Student: The target is a Gfa-like protein from Novosphingobium: MSYTGRCACGAVTLEIAGEPVATRQCWCRQCQRLAAGGPTHNAIFKGDDVTVSGTLASSAWQAASGNTLTFSFCPSCGTQVYGQSSARMHLKTVRFGALDEPHGLRPDMVIWTDDAPDWAQIDPALEQWPQQPPAPAAAPNPPTKA

The starting design is a 77-residue minibinder: GVEFFSKYIPAGSTPLEETEGYTRAARDLLREYGTPEAARAFIESLPADTATERMVQRTAIVVLDDVAAENRRRARQ

Predicted structure:
Amino acid sequence: MSYTGRCACGAVTLEIAGEPVATRQCWCRQCQRLAAGGPTHNAIFKGDDVTVSGTLASSAWQAASGNTLTFSFCPSCGTQVYGQSSARMHLKTVRFGALDEPHGLRPDMVIWTDDAPDWAQIDPALEQWPQQPPAPAAAPNPPTKA
Amino acid sequence: GVEFFSKYIPAGSTPLEETEGYTRAARDLLREYGTPEAARAFIESLPADTATERMVQRTAIVVLDDVAAENRRRARQ
């Protein structure tokens, strides 16, 4: 399966060969800031599968380890395209909103539910994690009847 | 399954800490098993019945391949 994508203004386009290693809905605080108050929906691809055309801008966050996590977006329209770590340039976390419809991807799990606001509507059929999986002290909430 | 990786990616990990955890796990597995093929076989032997287990297995294999390729590049220098 392959995917195509673009930013809202069309200046940035994507072509993606292959399937993601995972799809996730994330409610961490950083994701809420990126998504204007909602969660992000992410497809994690092998970076070599993702070809980007056009110019991206990036913002960066430095971890204590010295590694950088970057978020790449179209500087003309602001569309968030993917995130990436300098420690693992071989993975790109592509935002669902950058993919052309229909793409057929669905989130397989929800993470950082502890950060979700009380008005969030989270699909009870999805595997849920209060924080980052895998976690030694917590198990996922079992799926509930849809 | 995910229990092996949870010591590398503890609860509360940021996205960056998650990525670094897979790297440490890959390095430890390569040291313990000696070859990328044996380390990969270990990862593939883990249960992959849940979405989290599949994610962890698939991600760990991508990171292992990256670390192994980096090691081969360094050895040629």

Where do they meet?

Tutor: The binder's helix 4 crosses target strand residues V21, A22, L91 and M109 and reaches loop residues H90, E127 and W129. Helix 2 lies by the target's N67 and R88, while helix 1 and the following loop meet its proline-rich tail at P134. All structures and binding effects here are computed, not measured, and may be mistaken. Each candidate is compared with the template, the best design so far.

Student: What does R58I/D66S do? In helix 4, R58 rests against the target's V21 and D66 hydrogen-bonds to its H90.

Tutor: Predicted affinity falls sharply. No reliable binding arrangement emerges, and neither substitution can be blamed alone.

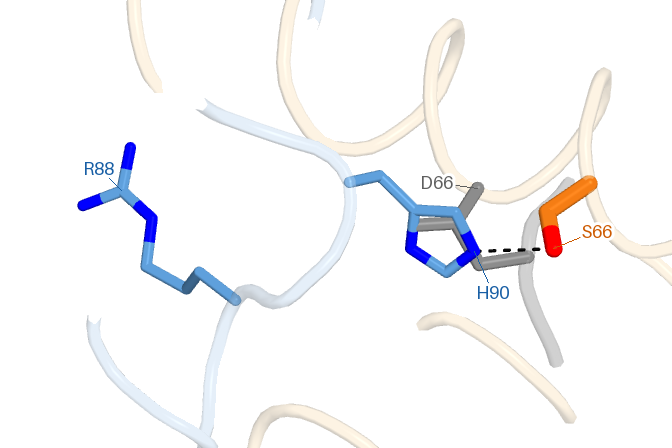
D66S near target R88 and H90, with old side chains gray, new ones orange and target residues blue in these close-ups. The close-ups each come from a single predicted structure, whose polar contacts are dashed; the discussion ignores those that don't recur across predictions.

Student: And S6D/V62I? S6 in helix 1 touches the target's P134, and V62 in helix 4 meets its K46 and L91.

Tutor: That candidate is inferior by the score, and its placement is uncertain. A charge beside proline or extra bulk at 62 might be responsible.

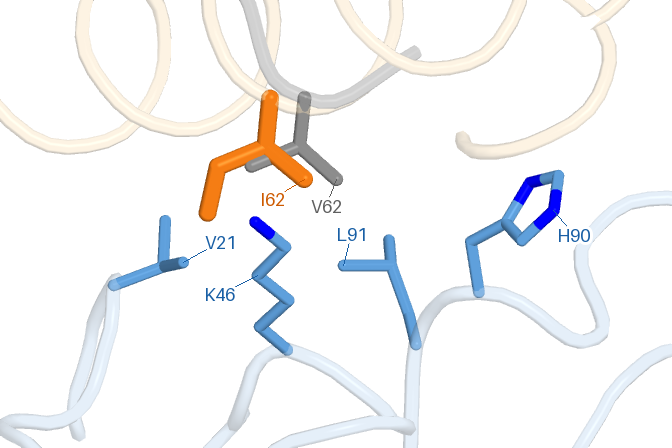
V62I with target V21, K46, H90 and L91.

Student: What about F5M/T52E? F5 grazes the target's P134, while T52 in helix 4 hydrogen-bonds to its E127 and W129.

Tutor: The predicted effect is strongly negative, with no dependable pose. Glutamate could repel the target's E127, though F5M may contribute.

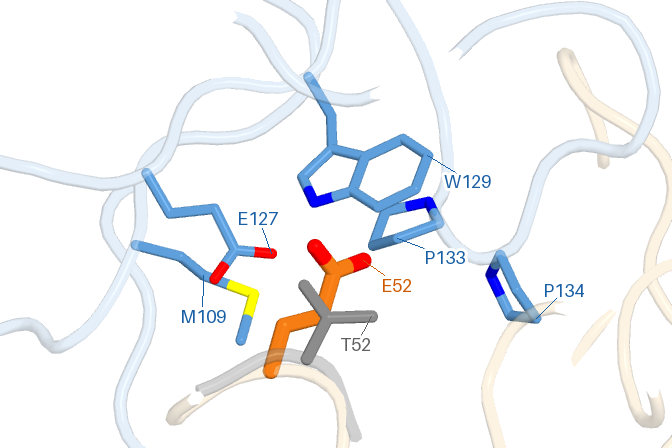
T52E, laid onto the template's pose, with target E127, W129 and P133.

Student: V62A/V63F alters neighbors that touch the target's K46 and L91, and its R88, respectively. How does it fare?

Tutor: It is expected to hurt. The binder has no clear placement, so lost packing at 62 and crowding at 63 are only guesses.

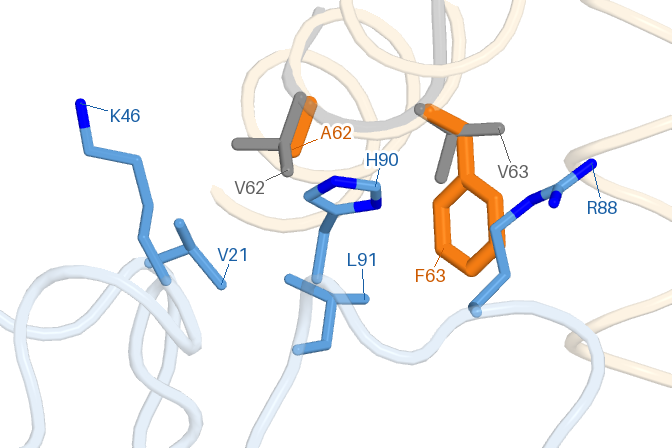
V62A/V63F, laid onto the template's pose, with target K46, R88, H90 and L91.

Student: Take I9T/D66E. Loop residue I9 leans on the target's P134, and D66 bonds to its H90.

Tutor: Predicted affinity is essentially unchanged. T9 only skims the tail, while E66 keeps the H90 bond, apparently reaching it despite the extra length.

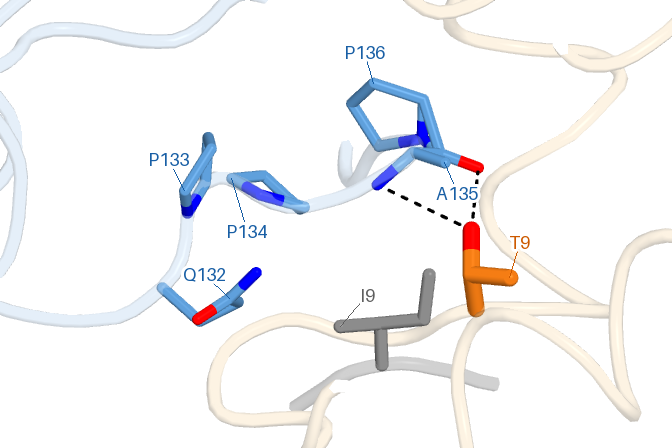
I9T beside target P134, A135 and P136.

Student: And A11M/A51K? Loop residue A11 brushes the target's Q131 and P136. A51 in helix 4 sits against its D108, with a backbone hydrogen bond to its E127.

Tutor: This is far inferior by the score, with no trustworthy pose. Lysine might seem suited to those acids but may lack room; A11M could also matter.

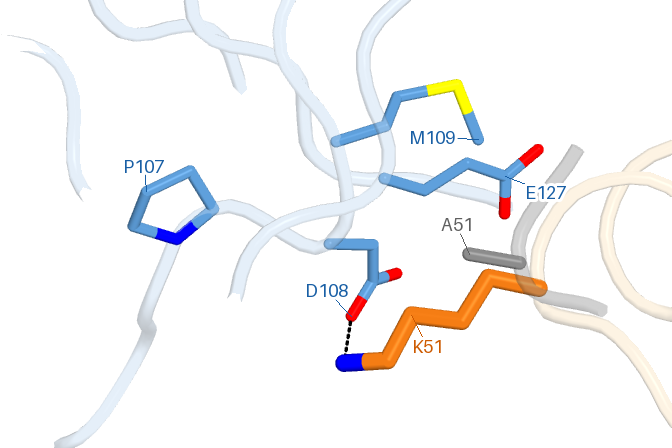
A51K with target D108, M109 and E127.

Student: What if the contacts with target P134 and H90 are altered by I9L/D66S?

Tutor: The predicted effect is neutral. The binder shifts, L9 meets the target's A135 and P136, and S66 loses H90. That bond looks dispensable, which casts suspicion on R58I in the earlier pair.

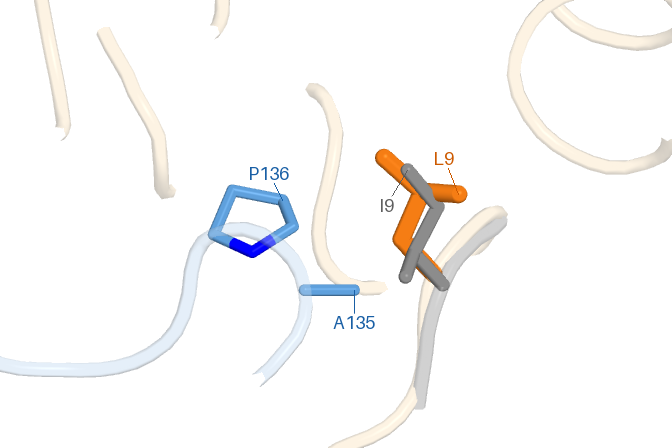
I9L by target A135 and P136, with the old binder laid onto the new pose.

Student: E20 in helix 2 hydrogen-bonds to the target's S65 and N67. What does E20S do?

Tutor: Predicted affinity rises, and this becomes the template. S20 gives up both bonds, but the binder's P15 gains contacts with target C28, I111 and W112. Perhaps releasing those bonds lets helix 2 settle more favorably.

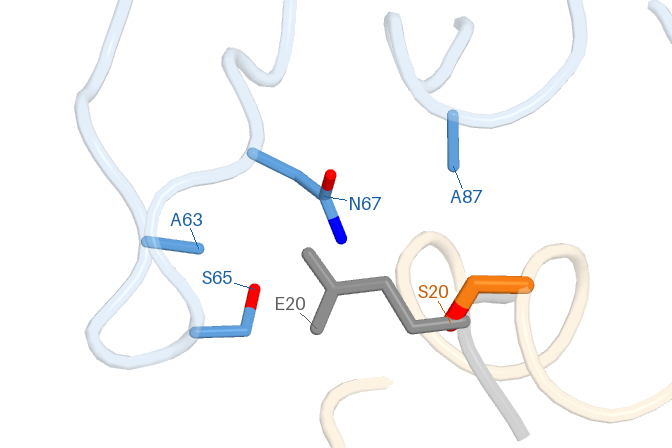
E20S with target S65, N67 and A87.

Student: How about Y33H/T52Y? Y33 in helix 2 has no lasting target contact, and T52 bonds to target E127 and W129.

Tutor: The pair is superior by the score, so both substitutions carry forward. The pose shifts, and Y52 keeps the backbone bond to E127 while lying against W129, P133 and P134. Aromatic rings pack well with tryptophan and proline, and H33 stays clear of the target, so tyrosine is the likelier cause, though it is not isolated.

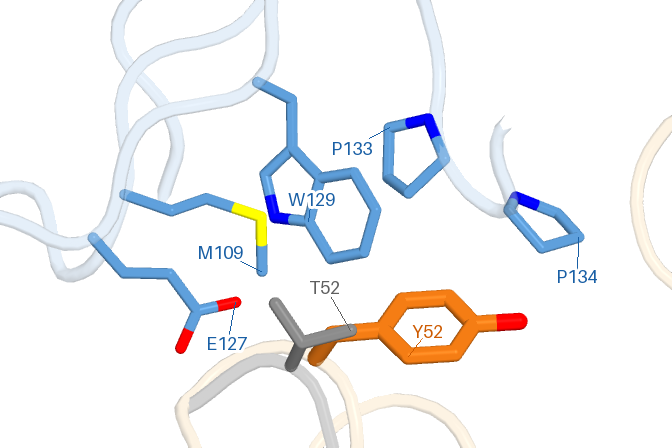
T52Y among target E127, W129, P133 and P134.

Student: A51 now touches the target's M109 as well as D108 and E127. What happens with A51F?

Tutor: It is expected to hurt badly, and no convincing pose remains. A ring probably cannot fit where the binder's backbone approaches so closely.

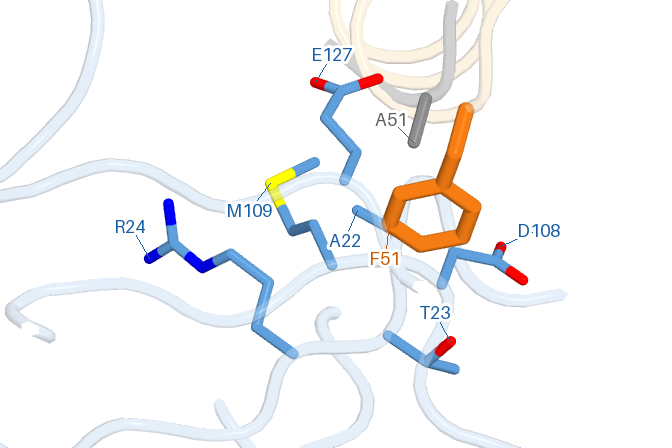
A51F, laid onto the template's pose, with target D108, M109 and E127.

Student: And S20R/A68V, in helices 2 and 4? Neither old residue contacts the target consistently.

Tutor: The predicted effect is positive, and the template takes both. Neither new residue makes a stable contact, so direct interactions don't explain it. Elsewhere, binder F5 and S6 engage target P136 and A137, possibly an indirect effect.

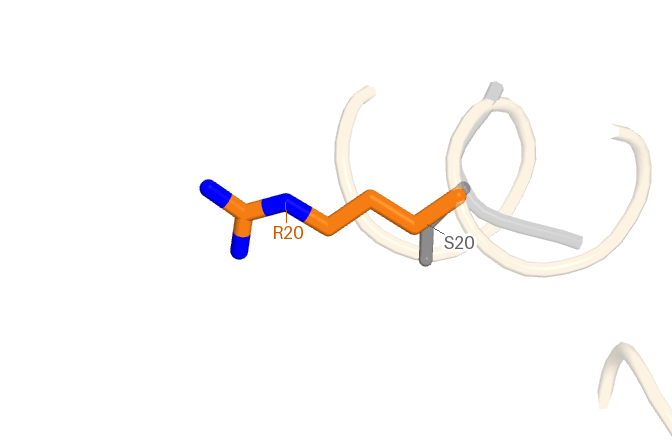
S20R, with no target residue near enough to draw.

Student: Consider M55F/D66E. M55 in helix 4 lies against the target's A22 and P133, and D66 is now near its like-charged D48.

Tutor: Predicted affinity falls. F55 touches target V21, A22 and R24 but loses P133, while E66 meets H90. D66E was tolerated in an earlier pair, so I suspect the rigid ring fits less well than flexible methionine.

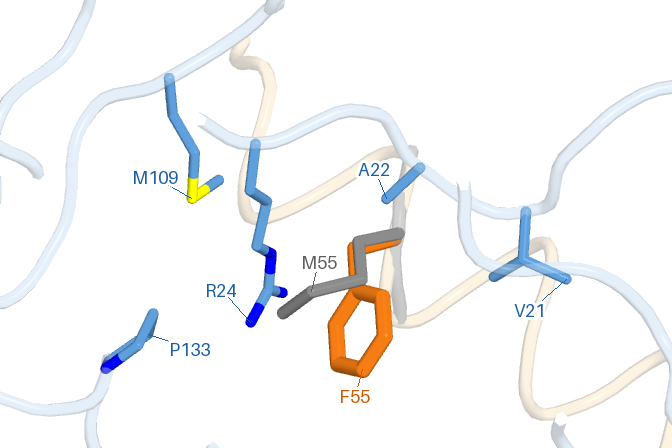
M55F with target V21, A22, R24 and P133.

Student: What of S6L/T59L? S6 hydrogen-bonds to the target's P136 backbone and touches its A137. T59 in helix 4 brushes its V21 and H90.

Tutor: That is much inferior by the score. L59 gains packing against V21 and L91, but L6 cannot make serine's bond, and binder I9 loses its backbone bond to A137. A looser hold on the tail may outweigh the gain.

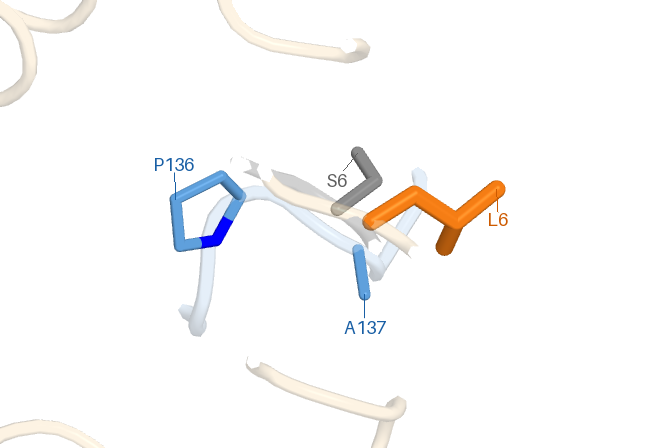
S6L beside target P136 and A137.

Student: Y52 contacts target W129, P133, P134 and A139, and bonds to E127 and the P134 backbone. What does Y52P do?

Tutor: The predicted effect is severely negative. P52 touches M109, W129 and P133, but both hydrogen bonds vanish, as do the tail bonds from binder S6 and I9. Proline lacks a backbone NH and tyrosine's reach, which probably explains the loss.

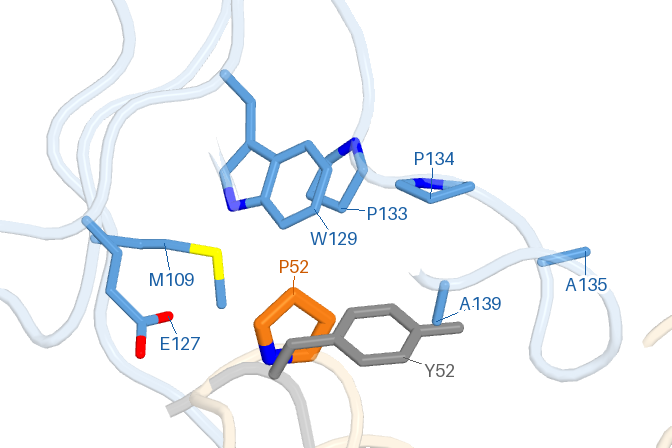
Y52P with target E127, W129, P133 and P134.

Student: And A51S, at the position touching target D108, M109 and E127?

Tutor: It is level with the template by the score. S51 keeps the E127 bond and adds one to the D108 backbone, but loses M109. Serine seems small enough to fit, without offering a net advantage.

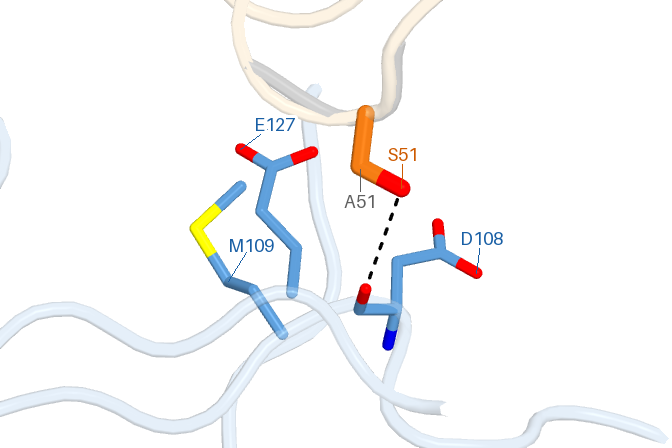
A51S with target D108, M109 and E127.

Student: How does M55A/V62W fare? M55 meets target A22 and P133, and V62 now meets K46 and H90.

Tutor: Predicted affinity falls steeply. W62 spreads over V21, F45, K46 and L91, but A55 makes only faint contact, and binder L16 and T19 lose target A87. Alanine may leave a gap, or tryptophan may displace neighboring contacts.

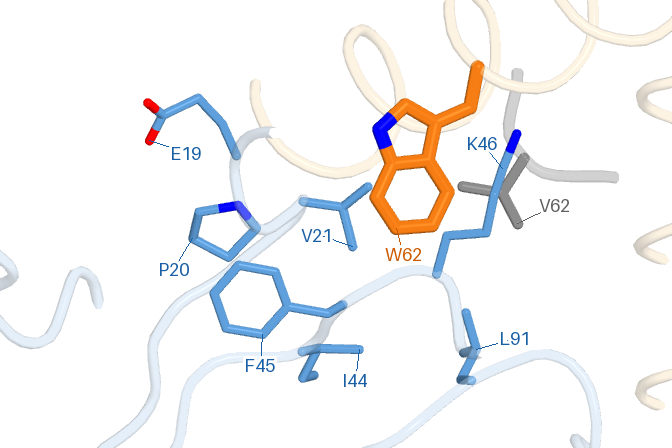
V62W with target V21, F45, K46 and L91.

Student: What about S6M/R58Y? S6 bonds to the target's P136 backbone, and R58 rests on its V21.

Tutor: The pair is expected to hurt considerably. M6 touches P136 and A137 without the hydrogen bond, Y58 still meets V21, and binder M55 and V56 lose their tail contacts. Again the tail may be less securely held, though either substitution could be responsible.

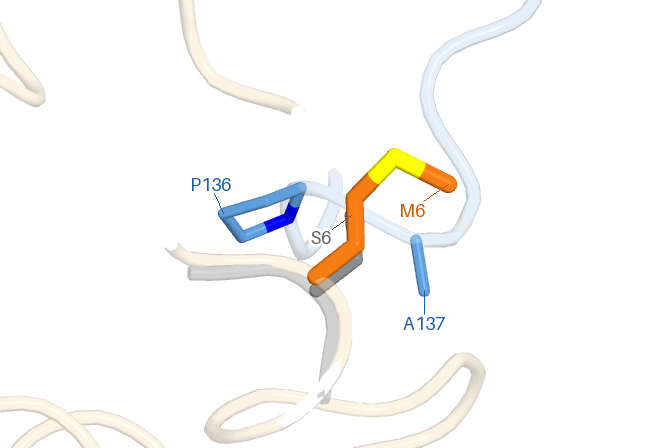
S6M beside target P136 and A137.

Student: Take E18D/M55P. E18 in helix 2 forms a salt bridge with the target's R88, and M55 touches its A22 and P133.

Tutor: The candidate is far inferior by the score and has no credible placement. Proline probably distorts helix 4, and the shorter aspartate might not reach R88.

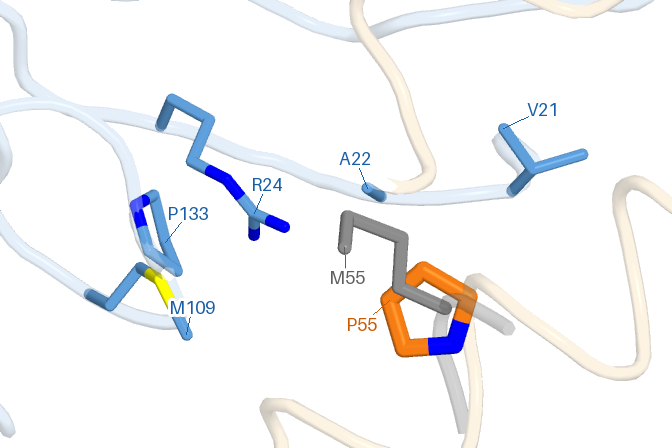
M55P with target A22, R24 and P133.

Student: D66 sits near another acid, the target's D48. What does D66R do?

Tutor: Predicted affinity hardly moves. R66 merely grazes H90 and forms no salt bridge, and binder S6 loses its P136 bond. The like-charge pairing apparently costs little.

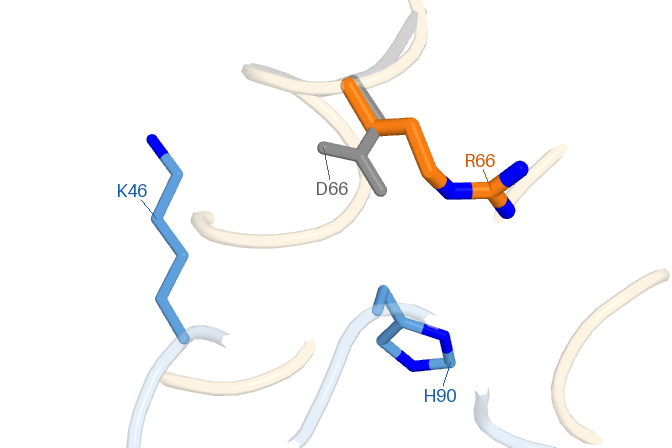
D66R near target K46 and H90.

Student: Which design is best overall?

Tutor: The template carrying E20R/Y33H/T52Y/A68V, which is far superior to the start by the score and has a confidently predicted interface: GVEFFSKYIPAGSTPLEETRGYTRAARDLLREHGTPEAARAFIESLPADTAYERMVQRTAIVVLDDVVAENRRRARQ

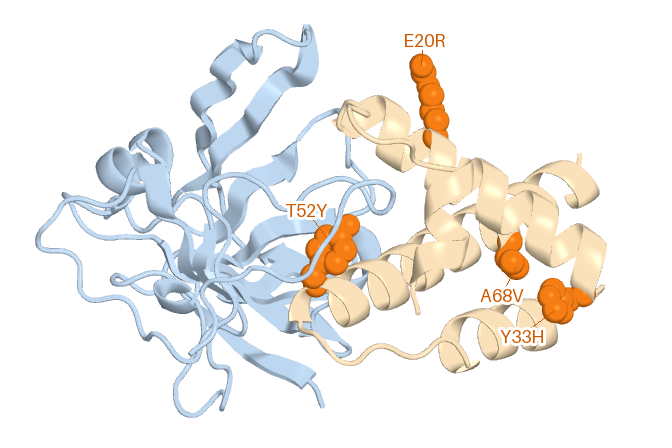
The final complex, with the target pale blue, the binder pale orange and side chains that differ from the start as orange spheres.

Student: So what does this target want from a binder?

Tutor: The predictions favor an interface built around helix 4. Position 51 needs a small side chain, alanine or serine, beside target D108. At 52 they favor tyrosine, packed against W129, P133 and P134 with its backbone bonded to E127. Phenylalanine at 51 and proline at 52 are each very costly.

They also favor retaining M55 against target A22 and P133, R58 against V21, and modestly sized V62 by K46 and H90, although that evidence comes from paired substitutions. The same caution applies to S6, whose hydroxyl holds the tail's backbone, and to E18, which pairs with R88.

Position 20 does better without its original glutamate, while 9 and 66 appear tolerant. Avoid proline at 55, and be wary of adding bulk at 6, 59 or 62: extra local packing can coincide with lost contacts elsewhere and weaker predicted binding.